# Fitting a minibinder to a kelch-type β-propeller

The target was a galactose oxidase/kelch β-propeller protein from the ciliate class Oligohymenophorea, possibly a single domain of a larger chain. The binding site lay mostly on strands and loops near its N-terminus, facing the second and third helices of a 67-residue minibinder.

Target sequence: MHSDRDELAVTLGNDNCLYAIGGFGGENQTSLDSAERFNLKTLKWEKIASMNVKRRALTAVCLPDGIYAIGGFDGQNYLSSVEKYDENLNKWIFLSPLNHPRCTFSSIISPDFKYIYAIGGFNNRPLDTVERYSVVTENWEVINIMPNKRFMHNCILIQQQVYSNQNSPYIYKENY

Starting binder: MSLLEKVREPVRRFRESMKSSSFREAVEAFAREVKRILRESDDDDDEKWRQMAIALIEAILELAKRR

All structures and binding changes here were computed from predicted interfaces, and none was measured. Each design was built on the current lead, the best so far, and compared with it.

## Trp45 and the nearby acidic residues

With R24L+E58D applied to the starting binder, predicted binding fell sharply. The binder's Arg24 had packed against the target's Glu36 and Trp45 and formed a salt bridge with Glu36. Leucine kept the Trp45 contacts, including a backbone hydrogen bond, but lost Glu36, and the binder shifted. Neither residue at position 58 made steady contact. The missing charge pair was a plausible cause, though the substitutions were not tested separately.

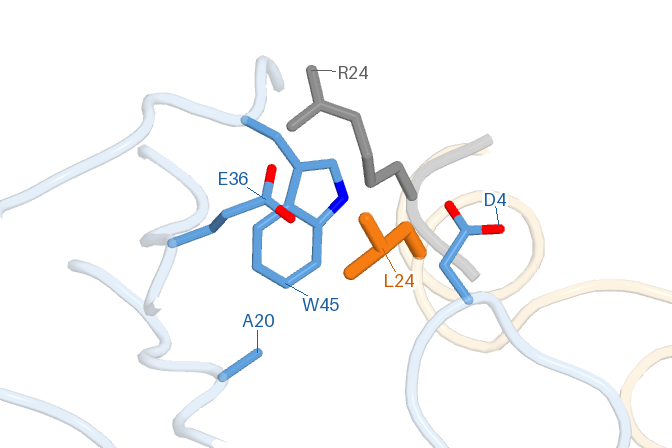
R24L near Asp4, Glu36 and Trp45, with the old side chain in gray, the new one in orange and target residues in blue. Only one of the repeated predictions is pictured each time, with dashes for its possible hydrogen bonds; the description keeps to bonds found in a majority of the models.

F23A was a large loss for predicted binding. The binder's Phe23 had rested on the target's Leu8 and Trp45, with a backbone hydrogen bond to Asp4. With alanine, the model could not place the binder reliably. The ring probably filled hydrophobic space that a methyl group could not.

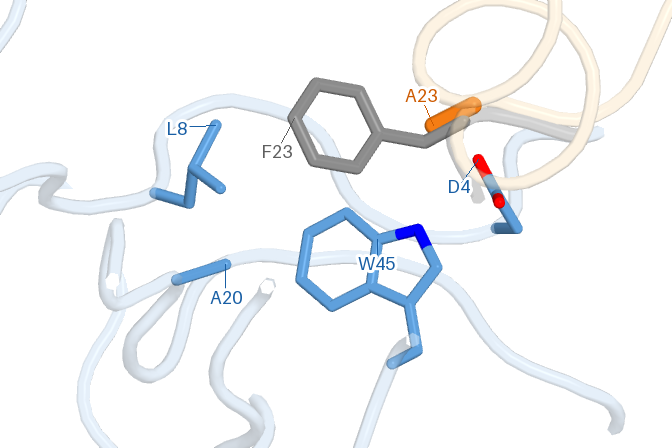
F23A laid onto the earlier design's pose, with the target's Asp4, Leu8, Ala20 and Trp45.

## The surface around Leu12 and Phe38

In the A53Y design, the binder's modelled hold on the target was weaker. Ala53 had sat against the target's Leu12. Tyrosine also reached Leu40 and Tyr163, but the binder moved, suggesting that the ring was too bulky for this spot.

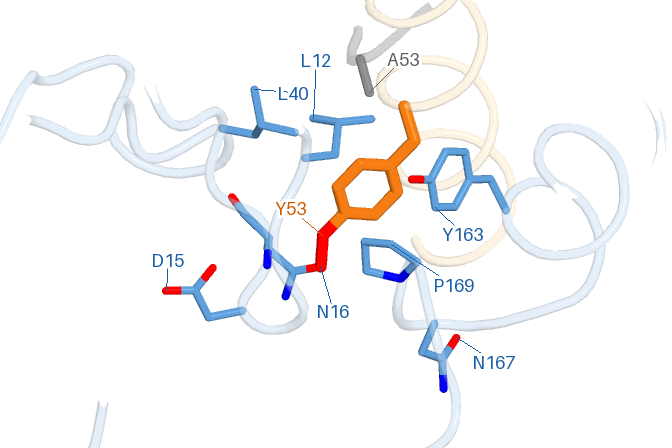
A53Y among the target's Leu12, Leu40 and Tyr163.

According to the model, A31M likely had little effect on binding. Ala31 had touched the target's Phe38 and Leu43, whereas methionine touched only Phe38. The pose shifted, and the binder's Met52 left the target's Leu40. The longer side chain seemed tolerated without adding anything, so the starting binder remained the current lead.

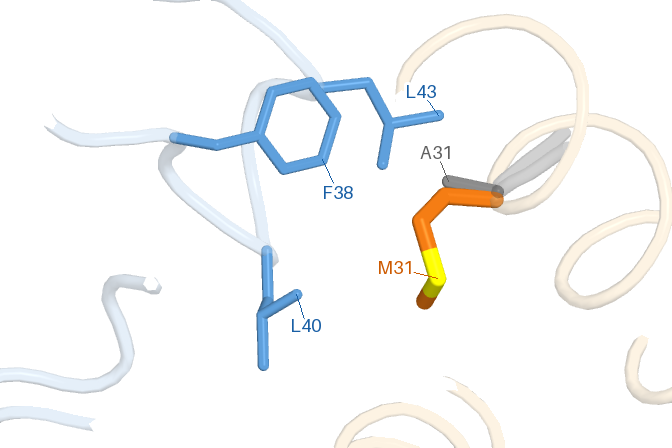
A31M beside the target's Phe38, Leu40 and Leu43.

Against the target, A53G+K65R made for a better predicted binder and became the current lead. Gly53 only grazed the target's Leu12 and Leu40, and the binder's Trp49 lost its packing on Leu40. Neither lysine nor arginine at 65 made steady contact. Less bulk at 53 may have helped the helix settle, consistent with the tyrosine result, but the contacts did not explain the gain or show which substitution caused it.

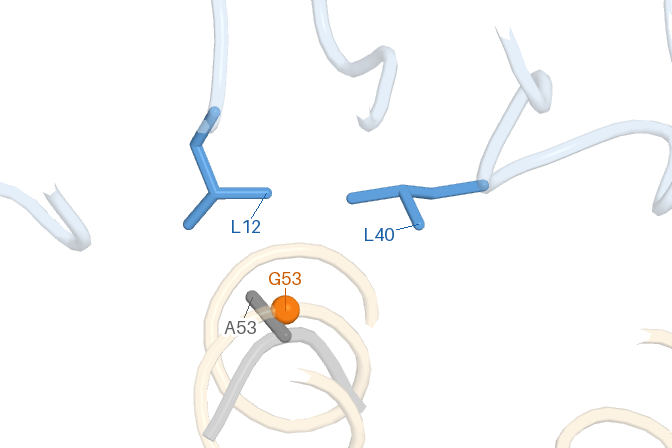
A53G near the target's Leu12 and Leu40.

Predicted engagement of the target waned with I57H. Histidine packed on the target's Leu12 as isoleucine had, but the binder shifted. A polar ring was probably a poorer partner for leucine than a branched hydrocarbon.

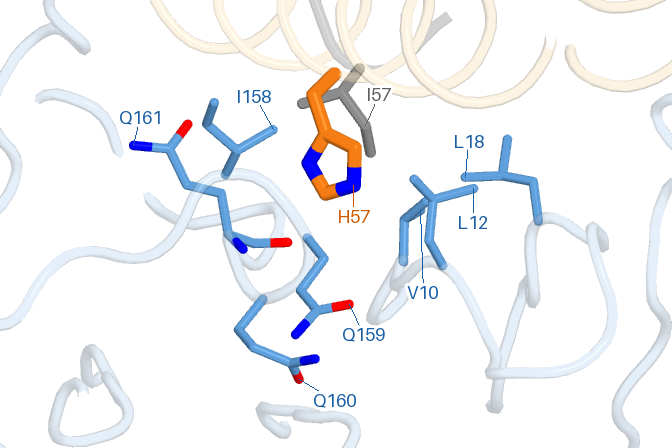
I57H with the target's Val10, Leu12, Leu18 and Gln161.

When V27I+A64L was applied, computed binding went down. Ile27 kept valine's contacts with the target's Phe38 and Trp45, and position 64 had no steady partner before or after. The binder's Trp49 regained Leu40, while Arg24 lost a backbone hydrogen bond to Asp4 that it made in the current lead. The substituted residues' own contacts offered no explanation.

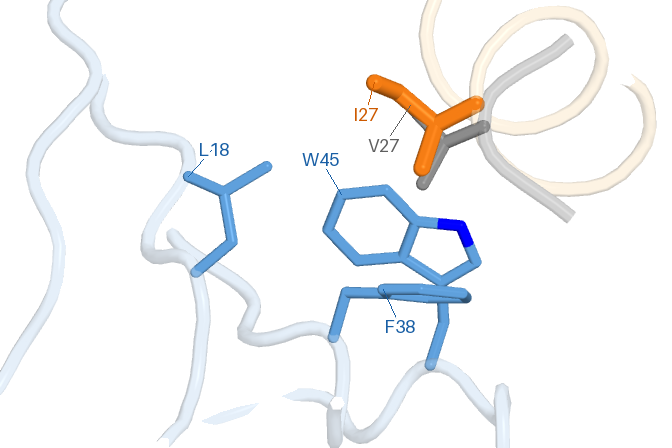
V27I beside the target's Leu18, Phe38 and Trp45.

V27I+A31P was a heavy loss for predicted binding, and no dependable pose emerged. The binder's Val27 and Ala31 had together covered the target's Phe38, Leu43 and Trp45. Proline lacks the backbone NH that a helix needs, so distortion of helix 2 was a reasonable suspect, although isoleucine may have contributed.

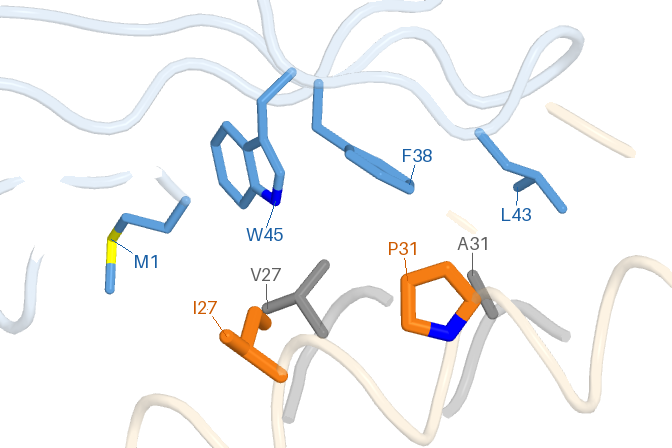
V27I+A31P with the target's Phe38, Leu43 and Trp45.

## The edges of the site

In the R32Y+I54M design, the predicted grip on the target was weaker. Arg32 had only brushed the target's Leu43, and Ile54 its Tyr163. Both replacements packed against those partners, but the binder's Arg24 lost its packing on Glu36. Extra contact at the rim apparently did not make up for changes elsewhere.

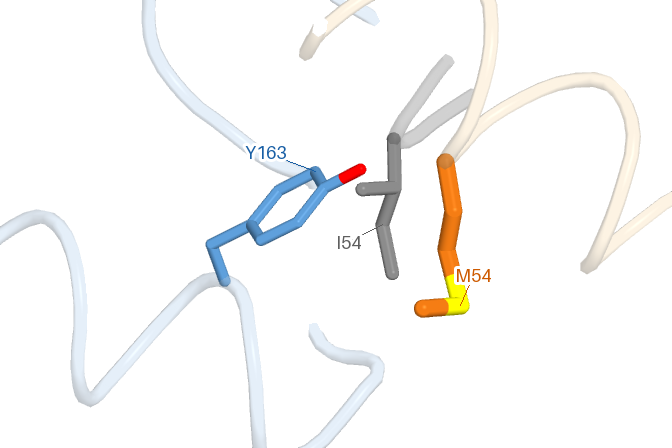
I54M next to the target's Tyr163.

By the model's account, A64L alone likely diminished binding greatly. Neither alanine nor leucine touched the target steadily, yet the pose changed. The binder's Leu56 traded the target's Phe38 for Leu18, and Ile57 picked up Thr11 and Leu18. Ala31 lost Leu43, and Arg24 lost its backbone bond to Asp4. Leucine may have acted indirectly, through the binder's own packing. Because V27I+A64L had suffered less, its decline could not be pinned on V27I.

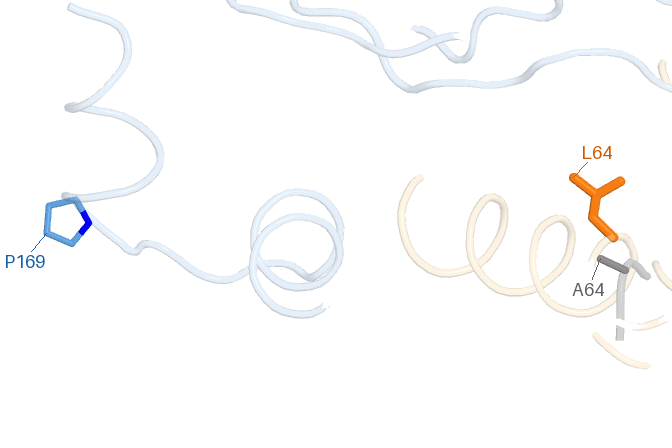
A64L with the target's Pro169.

## From Asp4 across to Leu40

F23M+R24N made for a far worse predicted binder. Met23 only skimmed the target's Leu8 and its neighbors, losing phenylalanine's packing on Trp45. Asn24 still contacted Trp45 and hydrogen-bonded to Glu36, but being neutral, it could not replace the salt bridges Arg24 made to Asp4 and Glu36 in the current lead. The binder shifted, and its Ala31 and Lys35 came off Leu43. Either substitution could have been costly.

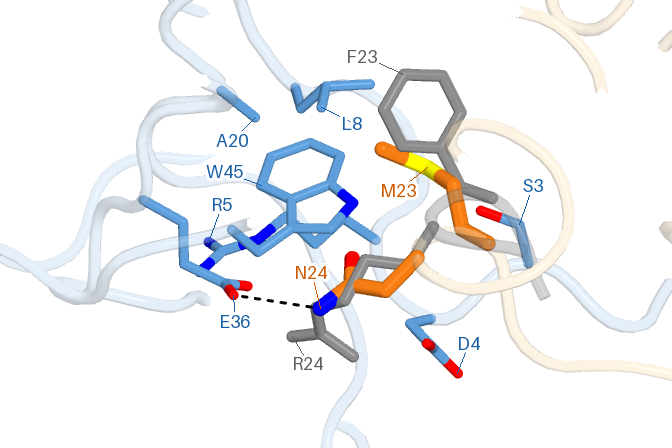
F23M+R24N among the target's Asp4, Leu8, Glu36 and Trp45.

Modelled engagement intensified with W49L+L61A, which became the current lead. Trp49 had packed only on the target's Lys41, whereas leucine reached both Leu40 and Lys41. Position 61 made no steady contact either way. In the shifted pose, the binder's Glu28 gained the target's Phe38, Leu56 gained Leu18 and Ile57 gained Val10. In exchange, Ser22's packing and Arg24's backbone bond on Asp4 were lost, as was Ala31's contact with Leu43. Smaller side chains may have let helix 3 seat better, but neither substitution could be credited alone.

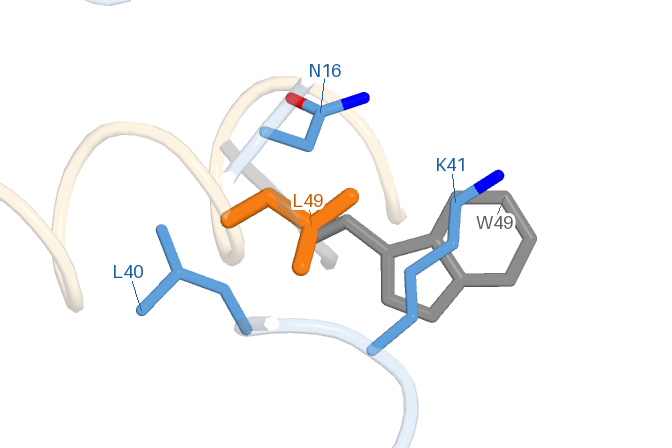
W49L beside the target's Asn16, Leu40 and Lys41.

With R32M applied, predicted binding stayed about flat, and the current lead was kept. Arg32 had by now come to rest on the target's Leu43, which methionine only grazed. The pose shifted, bringing the binder's Arg24 near the target's like-charged Arg5. The arginine at 32 appeared dispensable.

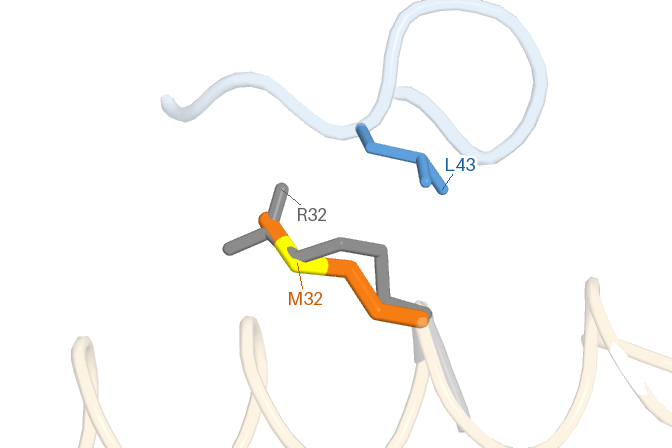
R32M near the target's Leu43.

M52W was a large loss for computed binding. Met52 had lightly touched the target's Leu40 and Leu43. Tryptophan packed on Leu40, but the binder moved. Despite new contacts from its Phe23, Val27 and Glu28, Arg24 lost its packing on Glu36 and its backbone bond to Trp45, and Glu28 left Phe38. The bulky indole probably levered helix 2 out of position.

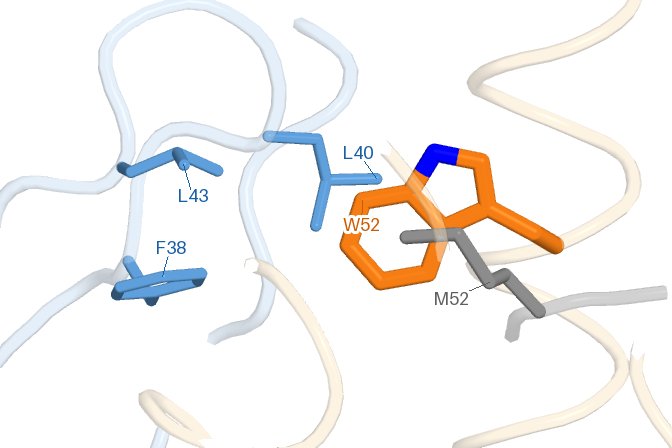
M52W with the target's Phe38, Leu40 and Leu43.

In the R24K design, the binder's predicted hold was stronger, making it the current lead. Lysine kept arginine's salt bridge to the target's Glu36 and its Trp45 contacts, and the backbone bond to Asp4 returned. The binder's Ser22 regained Asp4 and Ile57 packed on Leu12, while Leu56 left Leu18. Unlike leucine or asparagine, lysine preserved the positive charge, and its slimmer tip may have fitted better than arginine's.

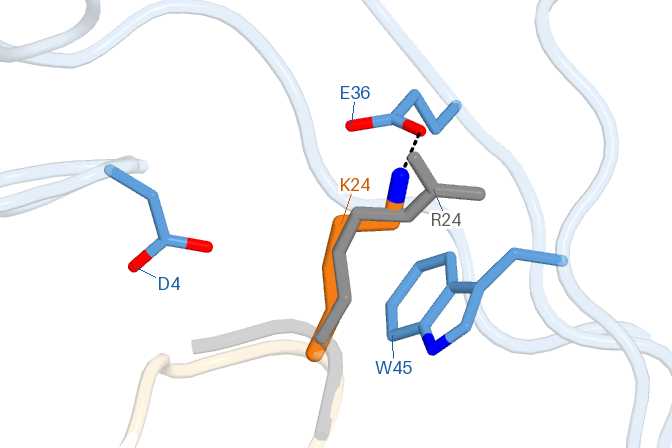
R24K with the target's Asp4, Glu36 and Trp45.

## What this surface asks of a binder

The best design overall carried R24K+W49L+A53G+L61A+K65R. Its interface was modelled with confidence, and its predicted binding was far better than the starting binder's.

Final binder: MSLLEKVREPVRRFRESMKSSSFKEAVEAFAREVKRILRESDDDDDEKLRQMGIALIEAIAELARRR

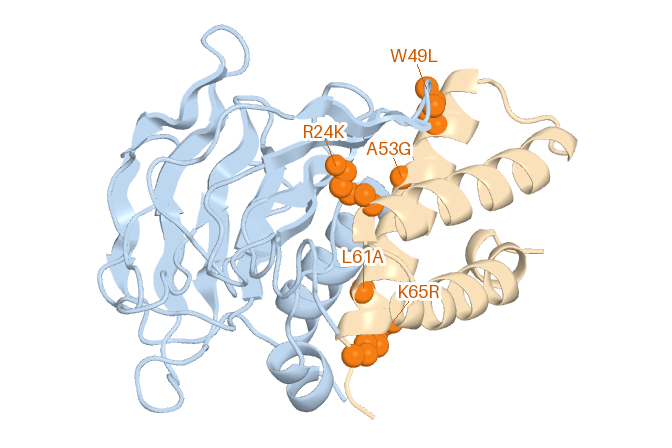
The final complex, with the target in pale blue, the binder in pale orange and side chains that differ from the start as orange spheres.

On binder helix 2, the predictions favored an aromatic ring at 23 against the target's Leu8 and Trp45, and a positive charge at 24, preferably lysine, paired with Glu36. Val27 and Ala31 covered the target's Phe38, with Val27 and Glu28 also lying on Trp45.

On helix 3, they favored medium-sized hydrophobic side chains: Leu49 and Met52 on the target's Leu40, Leu56 on Phe38, Ile57 on Leu12, Leu18 and Tyr163, and Ile60 on Val10. Position 53 did best when small, though glycine, like Leu49, was only tested alongside another substitution.

The predictions argued against large rings at 52 or 53, histidine at 57, leucine at 64 and, less certainly, proline at 31 or a neutral residue at 24. Added bulk often made new local contacts while disturbing the fit elsewhere.